The binder covered a surface made mostly of loops on a DNA-formamidopyrimidine glycosylase family protein from Chitinophagaceae. The binder was an 89-residue helical miniprotein that faced this surface with its second and third helices. All structures and binding outcomes here were computed, and none came from an experiment.

Target sequence: MPEGPSIIILKELLLPFKNRKVMAASGYAKIDIKNLLNKKITDIKSWGKHTLICFNGFTIRIHLMMFGSYRINEEKEKANPTLRLEFSKGERINFYTCAVKILEEPLDDI

Starting binder: DPILDAMTPEQHLALRFAVHFYFNDKLLVVDDQYYAAEDERARIPPGSKRARELEARMAVLYDQFKGLYDQDQSIVAKIRAAQDAKLAQ

Computed backbone of the complex, before any changes:
Amino acid sequence: MPEGPSIIILKELLLPFKNRKVMAASGYAKIDIKNLLNKKITDIKSWGKHTLICFNGFTIRIHLMMFGSYRINEEKEKANPTLRLEFSKGERINFYTCAVKILEEPLDDI
Amino acid sequence: DPILDAMTPEQHLALRFAVHFYFNDKLLVVDDQYYAAEDERARIPPGSKRARELEARMAVLYDQFKGLYDQDQSIVAKIRAAQDAKLAQ
Repeated sequence: MPEGPSIIILKELLLPFKNRKVMAASGYAKIDIKNLLNKKITDIKSWGKHTLICFNGFTIRIHLMMFGSYRINEEKEKANPTLRLEFSKGERINFYTCAVKILEEPLDDI
Repeated sequence: DPILDAMTPEQHLALRFAVHFYFNDKLLVVDDQYYAAEDERARIPPGSKRARELEARMAVLYDQFKGLYDQDQSIVAKIRAAQDAKLAQ
């Protein structure tokens, strides 16, 4: 159940990663994962059913679907993460069966 | 499976990601429909005719989601087993 209190709990669990730099990223998410390397998380927010991992100039929007899950500093056995973010000191965030999107700051219509 | 047996472990990994990629899009469509129905249901009196219709629709959508999820997991598990067998050689 990814909505309501579960989303607030996820935000709270991710707050310690604020101001931390992504040292490695992987997963099957439909995003340009290499662009996450060496980027610093500036904020963690929740918005309805979404968790937002904010960076300078873009935001990762995480939607846990009905069977979505996450692990912090541990891995789900025999599962490929939708998105895995690694940090210093062996710390990592793993998302499973989630929808992941990059939100970029709006540019004037071009 | 002779197709899977002919693949390298790198090809197995790429195929597992492609399968997840394909099913993730389909799962999201069903998930959006489910929570749209749940959002409407939350705004109306429980037990009303419309609430019962939405609950029935939600049950169908849950089954569709589970079906897609199970297919994704099953296919990926077969590919992973072939990959593991190849790596053990």

At the start, helix 2 ran from the target's Tyr28, Lys30 and Asn80, past the strand residues His63, Cys98 and Ala99, to Met65 and Met66. Helix 3 covered the target's Phe67 and reached Thr97 and Lys78. Each mutant was made from, and compared with, the baseline, meaning the best design up to that point.

## Mutant 1: H20Y

Upon H20Y, the complex was predicted to form less readily. The binder's His20 had rested against the target's Tyr28 and Asn80. Tyrosine kept Tyr28 but traded Asn80 for Thr82, and the binder's Asn24 lost its packing on Tyr28. The longer ring may have disturbed the fit around that residue. His20 stayed.

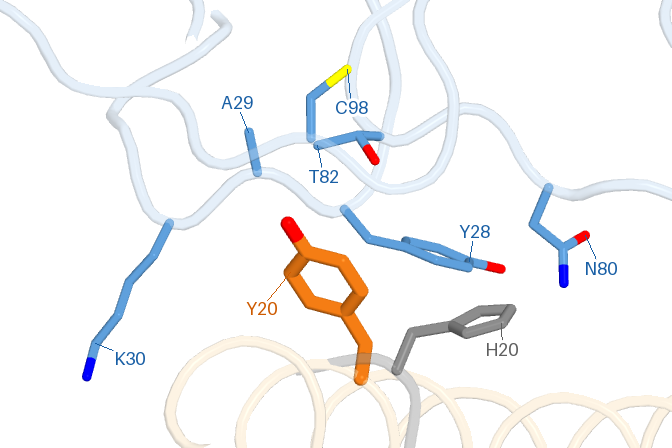
H20Y near target Tyr28, Asn80 and Thr82, with the old side chain gray, the new one orange and target residues blue. Only one of the repeated predictions is pictured each time, with dashes for its possible hydrogen bonds; the discussion ignores those that don't recur across predictions.

## Mutant 2: F21M

In our computational screen, F21M was predicted to strengthen binding. The binder's Phe21, on helix 2, had touched only the target's Lys30, whereas methionine lay against both Lys30 and Tyr28. A flexible chain probably followed this loop more closely than a rigid ring could. F21M entered the baseline.

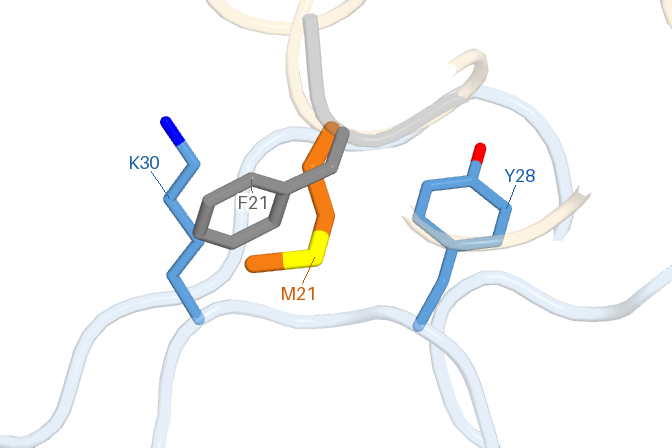
F21M beside target Tyr28 and Lys30.

## Mutant 3: M21L/L27V

The way I saw it, M21L/L27V was a large loss for predicted binding, leaving no reliable placement of the binder. Its Met21 had contacted the target's Tyr28 and Lys30, and its Leu27 the target's Met65. Both replacements were branched and had less reach, which may have mattered, but their effects could not be separated. Neither was kept.

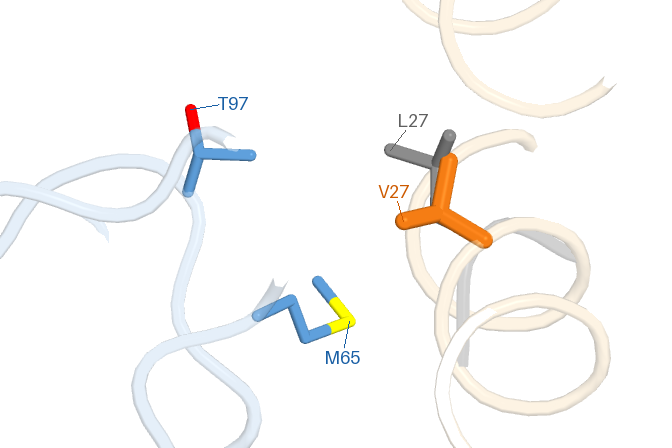
L27V near target Met65 and Thr97, with the mutant laid onto the earlier design's pose.

## Mutant 4: R80K

R80K seemed to diminish predicted affinity sharply, and the binding arrangement became uncertain. The binder's Arg80, on helix 3, had hydrogen-bonded to the backbone of the target's Lys78. Lysine preserved the charge, so the reach and broad hydrogen-bonding head of arginine were probably what counted. Arg80 stayed.

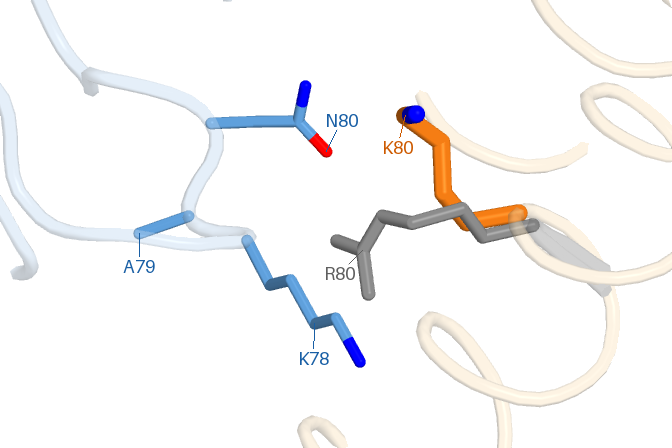
R80K near target Lys78, Ala79 and Asn80, with the mutant superimposed on the earlier design's pose.

## Mutant 5: F17I/F65M

Grafting F17I/F65M onto the baseline left its modelled grip on the target about the same. The binder's Phe17 had covered the target's Gly27, Tyr28 and Asn80, while isoleucine only grazed Tyr28. At binder position 65, methionine kept the target's Met66 and Phe67 but lost the target's Met65. The contacts did not explain why thinner packing cost so little. The baseline was retained.

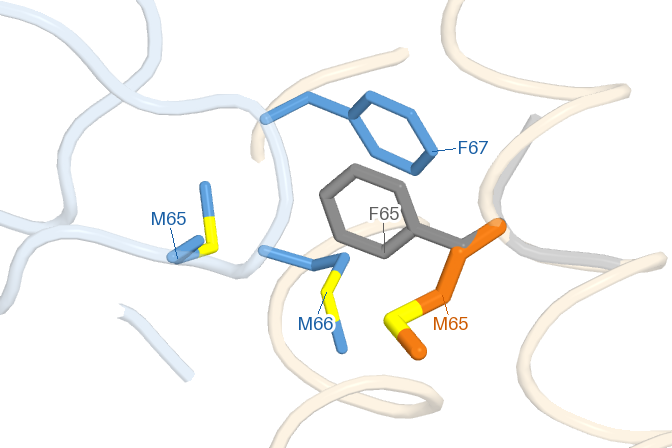
The binder's F65M edit against target Met65, Met66 and Phe67.

## Mutant 6: D25N

D25N, when placed in the baseline, shifted predicted binding very unfavorably, and no trustworthy complex emerged. The binder's Asp25, on helix 2, had formed a salt bridge with the target's Lys30. Asparagine has nearly the same shape but no charge, which pointed to the ion pair as an anchor. Asp25 stayed.

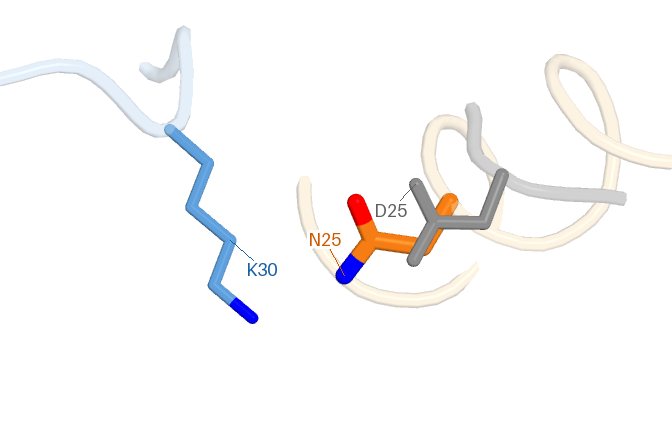
D25N beside target Lys30.

## Mutant 7: M21R/L28M

With M21R/L28M, the modelled complex formed more readily. The binder's Arg21 kept the packing on the target's Tyr28 and Lys30 and added a hydrogen bond to the Tyr28 backbone. Its Met28 touched the target's Met65 and Ala99, just as leucine had. Arginine's long stem and polar tip offered a plausible explanation, although neither edit was tested alone. Both entered the baseline.

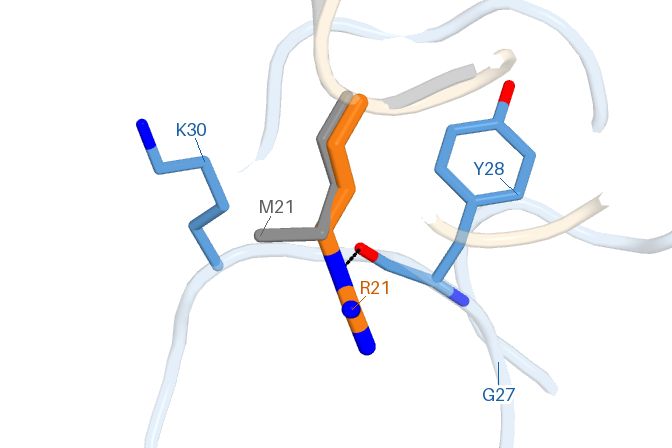
M21R beside target Gly27, Tyr28 and Lys30.

## Mutant 8: E53Q

Our screen predicted that E53Q would leave binding essentially unchanged. Neither glutamate nor glutamine at this helix 3 position made a lasting contact with the target, so the charge presumably had little to act on. The edit was not carried forward.

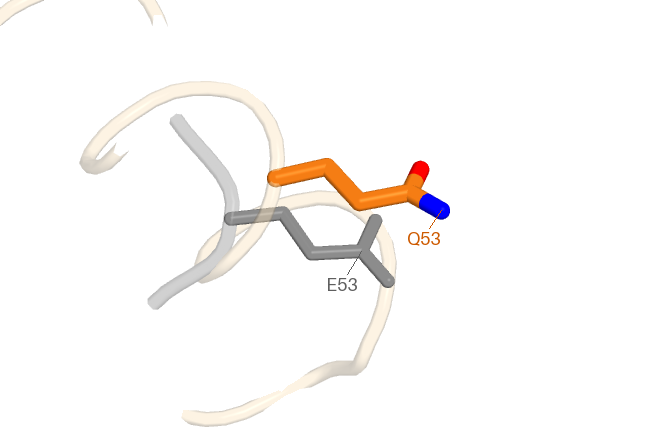
E53Q, with no target residue close enough to be drawn.

## Mutant 9: F65Y

To my eye, F65Y was a non-event for predicted binding. The binder's Tyr65 lay on the target's Met65, Met66 and Phe67, as phenylalanine had. This greasy loop apparently had room for the hydroxyl but offered it no hydrogen bond. Phe65 stayed.

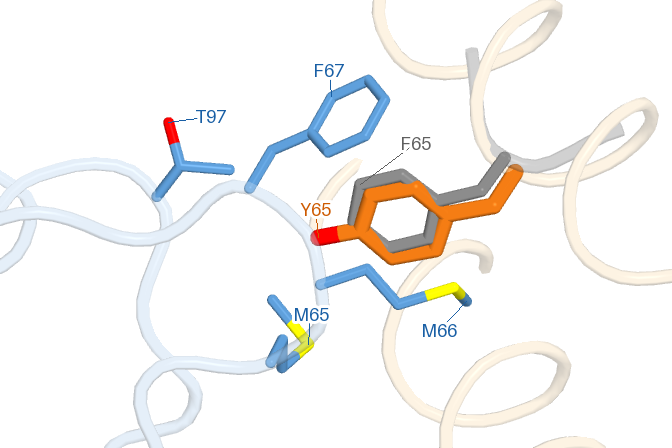
F65Y against target Met65, Met66, Phe67 and Thr97.

## Mutant 10: Y34W/Y35H

Y34W/Y35H seemed to leave computed affinity intact. On helix 2, the binder's Trp34 took over the contact of Tyr34 with the target's Met66. Position 35 switched from the target's His63 to Lys49. Both positions still presented rings, which may have made the exchange roughly even. The tyrosines were retained.

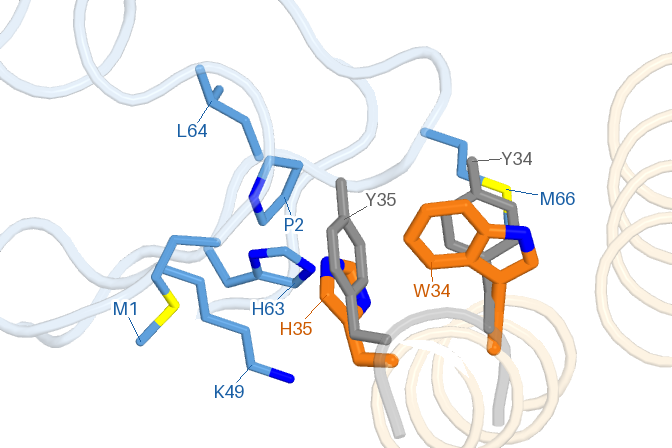
Y34W/Y35H near target Lys49, His63 and Met66.

## Mutant 11: D31H/Y34E

Adding D31H/Y34E to the baseline greatly loosened its predicted grip. The binder's Asp31 had hydrogen-bonded to the target's His63 and to the Met66 backbone, while touching Met65. Histidine kept His63 and Met65 but lost the backbone bond. The binder's Glu34 still touched Met66, now placing a charge against a nonpolar side chain.

Elsewhere, the binder's Met28 came away from the target's Met65, and its Tyr35 from His63. A new salt bridge between binder Glu38 and target Lys49 did not compensate. Either edit could have unseated this stretch of helix 2, and both were dropped.

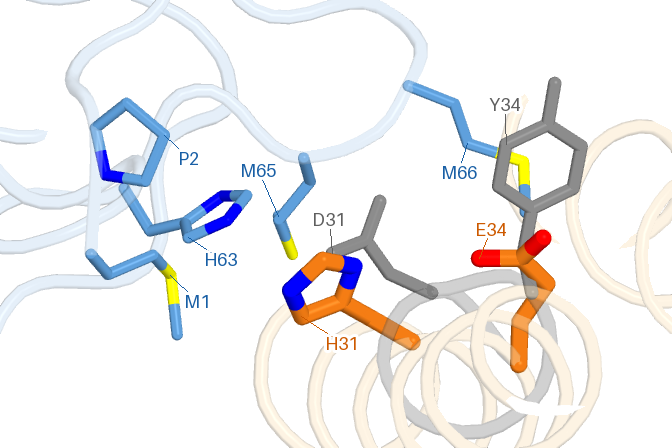
D31H/Y34E near target His63, Met65 and Met66.

## Mutant 12: R21P

Placed in the baseline, R21P shifted computed binding unfavorably. Proline still touched the target's Tyr28 and Lys30 but could not supply the hydrogen bond to the Tyr28 backbone. The binder's Arg16 and Phe17 also lost contact with the target's Asn80, consistent with proline distorting helix 2. Arg21 stayed.

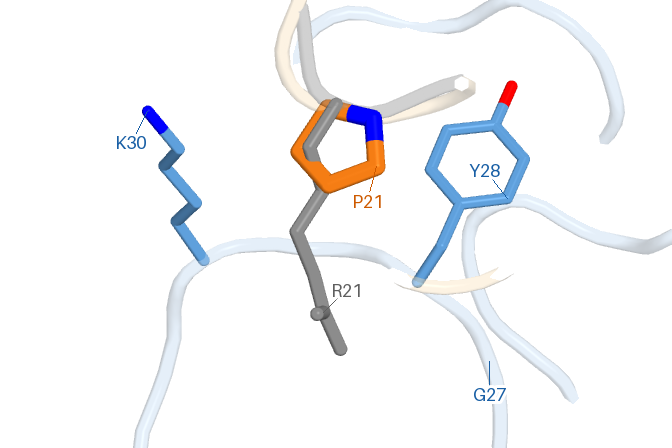
R21P beside target Gly27, Tyr28 and Lys30.

## Mutant 13: R16M

Upon R16M, the complex was predicted to form more readily. The binder's Arg16, on helix 2, had hydrogen-bonded to the target's Asn80, which methionine merely brushed. The contacts alone did not explain the gain, though removing a bulky charge may have let neighboring side chains settle around Asn80. R16M entered the baseline.

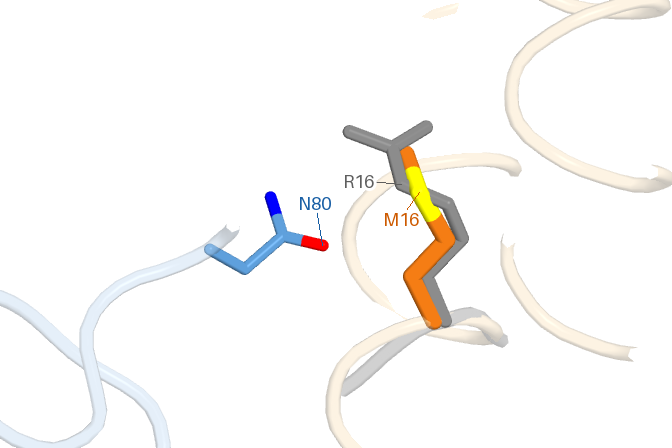
R16M beside target Asn80.

## Mutant 14: E38K/Y62E

In the screen, E38K/Y62E was predicted to leave binding much as it was. The binder's Glu38 had no persistent partner, and lysine only skimmed the target's Met1. On helix 3, Tyr62 had packed against the target's Phe67, whereas glutamate touched Met66. The binder's Tyr35 also picked up the target's Lys49. These shifts may have balanced out, and neither edit was kept.

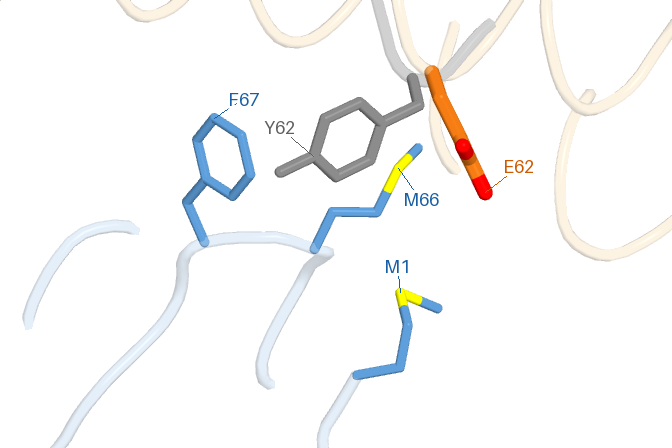
Y62E near target Met1, Met66 and Phe67.

## Mutant 15: E38D

As I read it, E38D made no real difference to predicted binding. The acid on helix 2 became shorter, and neither version held a steady contact with the target, so there was probably little to lose. Glu38 stayed.

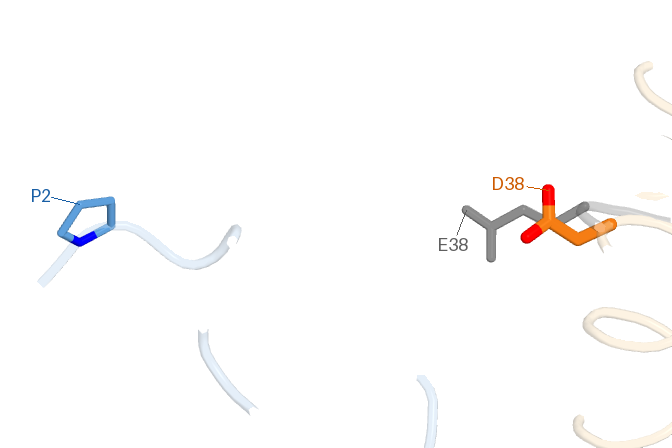
E38D near target Pro2.

## Mutant 16: F65L

F65L appeared to preserve predicted affinity. The binder's Leu65 kept the target's Met66 and Phe67 but gave up Met65, while its Tyr35 gained the target's Lys49. Taken with the earlier methionine and tyrosine, this suggested that a sizeable hydrophobic side chain sufficed here, with or without a ring. The baseline was retained.

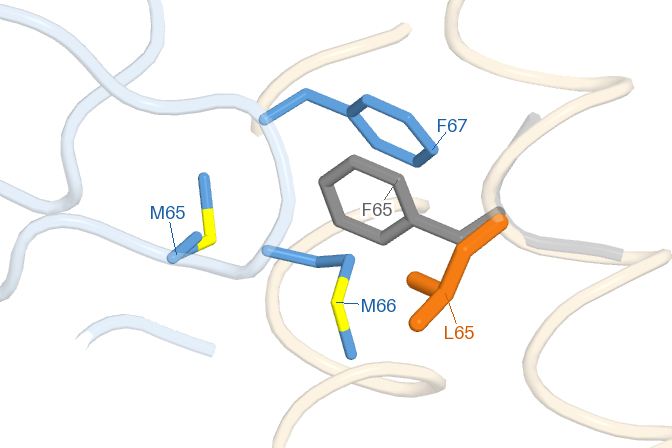
F65L against target Met65, Met66 and Phe67.

## Mutant 17: M28Y

Grafting M28Y onto the baseline left its computed grip about unchanged. Tyrosine at binder position 28 kept the target's Met65 and Ala99 and reached His63, but the binder's Tyr35 lost its own contact with His63. One ring may simply have replaced the other there. Met28 stayed.

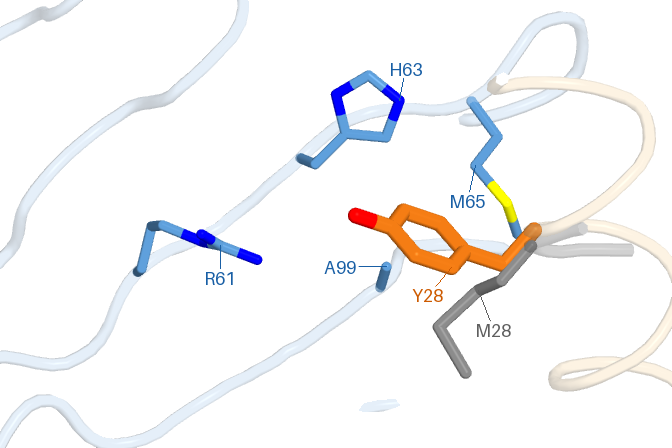
M28Y near target Arg61, His63, Met65 and Ala99.

## The final design

The best design was mutant 13, which carried R16M/F21R/L28M relative to the start. It was predicted to bind far better than the starting binder, with a confidently modelled interface.

Final binder: DPILDAMTPEQHLALMFAVHRYFNDKLMVVDDQYYAAEDERARIPPGSKRARELEARMAVLYDQFKGLYDQDQSIVAKIRAAQDAKLAQ

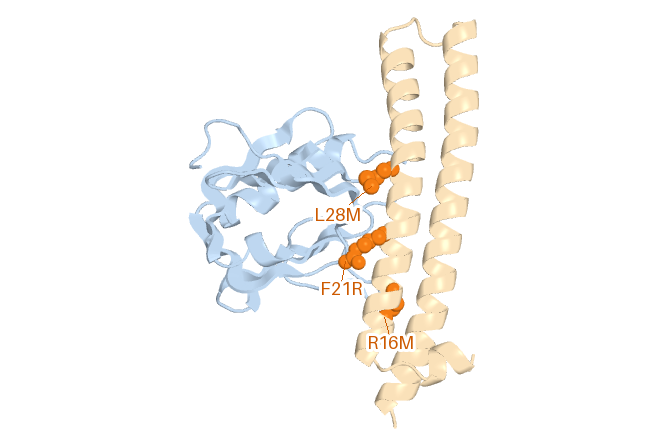
The whole final complex, with the target pale blue, the binder pale orange and side chains that differ from the start as orange spheres.

## What the target wanted

The predictions favored a binder with precise polar anchors: Asp25 paired with the target's Lys30, and Arg80 bonded to the target's Lys78 backbone and, in the final model, Asn80. Even conservative substitutions at these positions were very costly. The binder's Asp31, bridging the target's His63 and Met66 backbone, also looked worth preserving, although it was changed only together with Tyr34.

Around the target's Tyr28, the models preferred histidine to tyrosine at binder position 20, and a long, flexible side chain at 21, with arginine in the best design. Near the target's Asn80, they preferred methionine to arginine at binder position 16.

The target's Met65, Met66 and Phe67 drew hydrophobic packing from binder positions 27, 28, 34, 35, 62, 65 and 69. Positions 28 and 65 accepted both aliphatic and aromatic side chains, while edits at 38 and 53 mattered little. The predictions argued against neutralizing Asp25, shortening Arg80, putting proline at 21, and the combinations M21L/L27V and D31H/Y34E.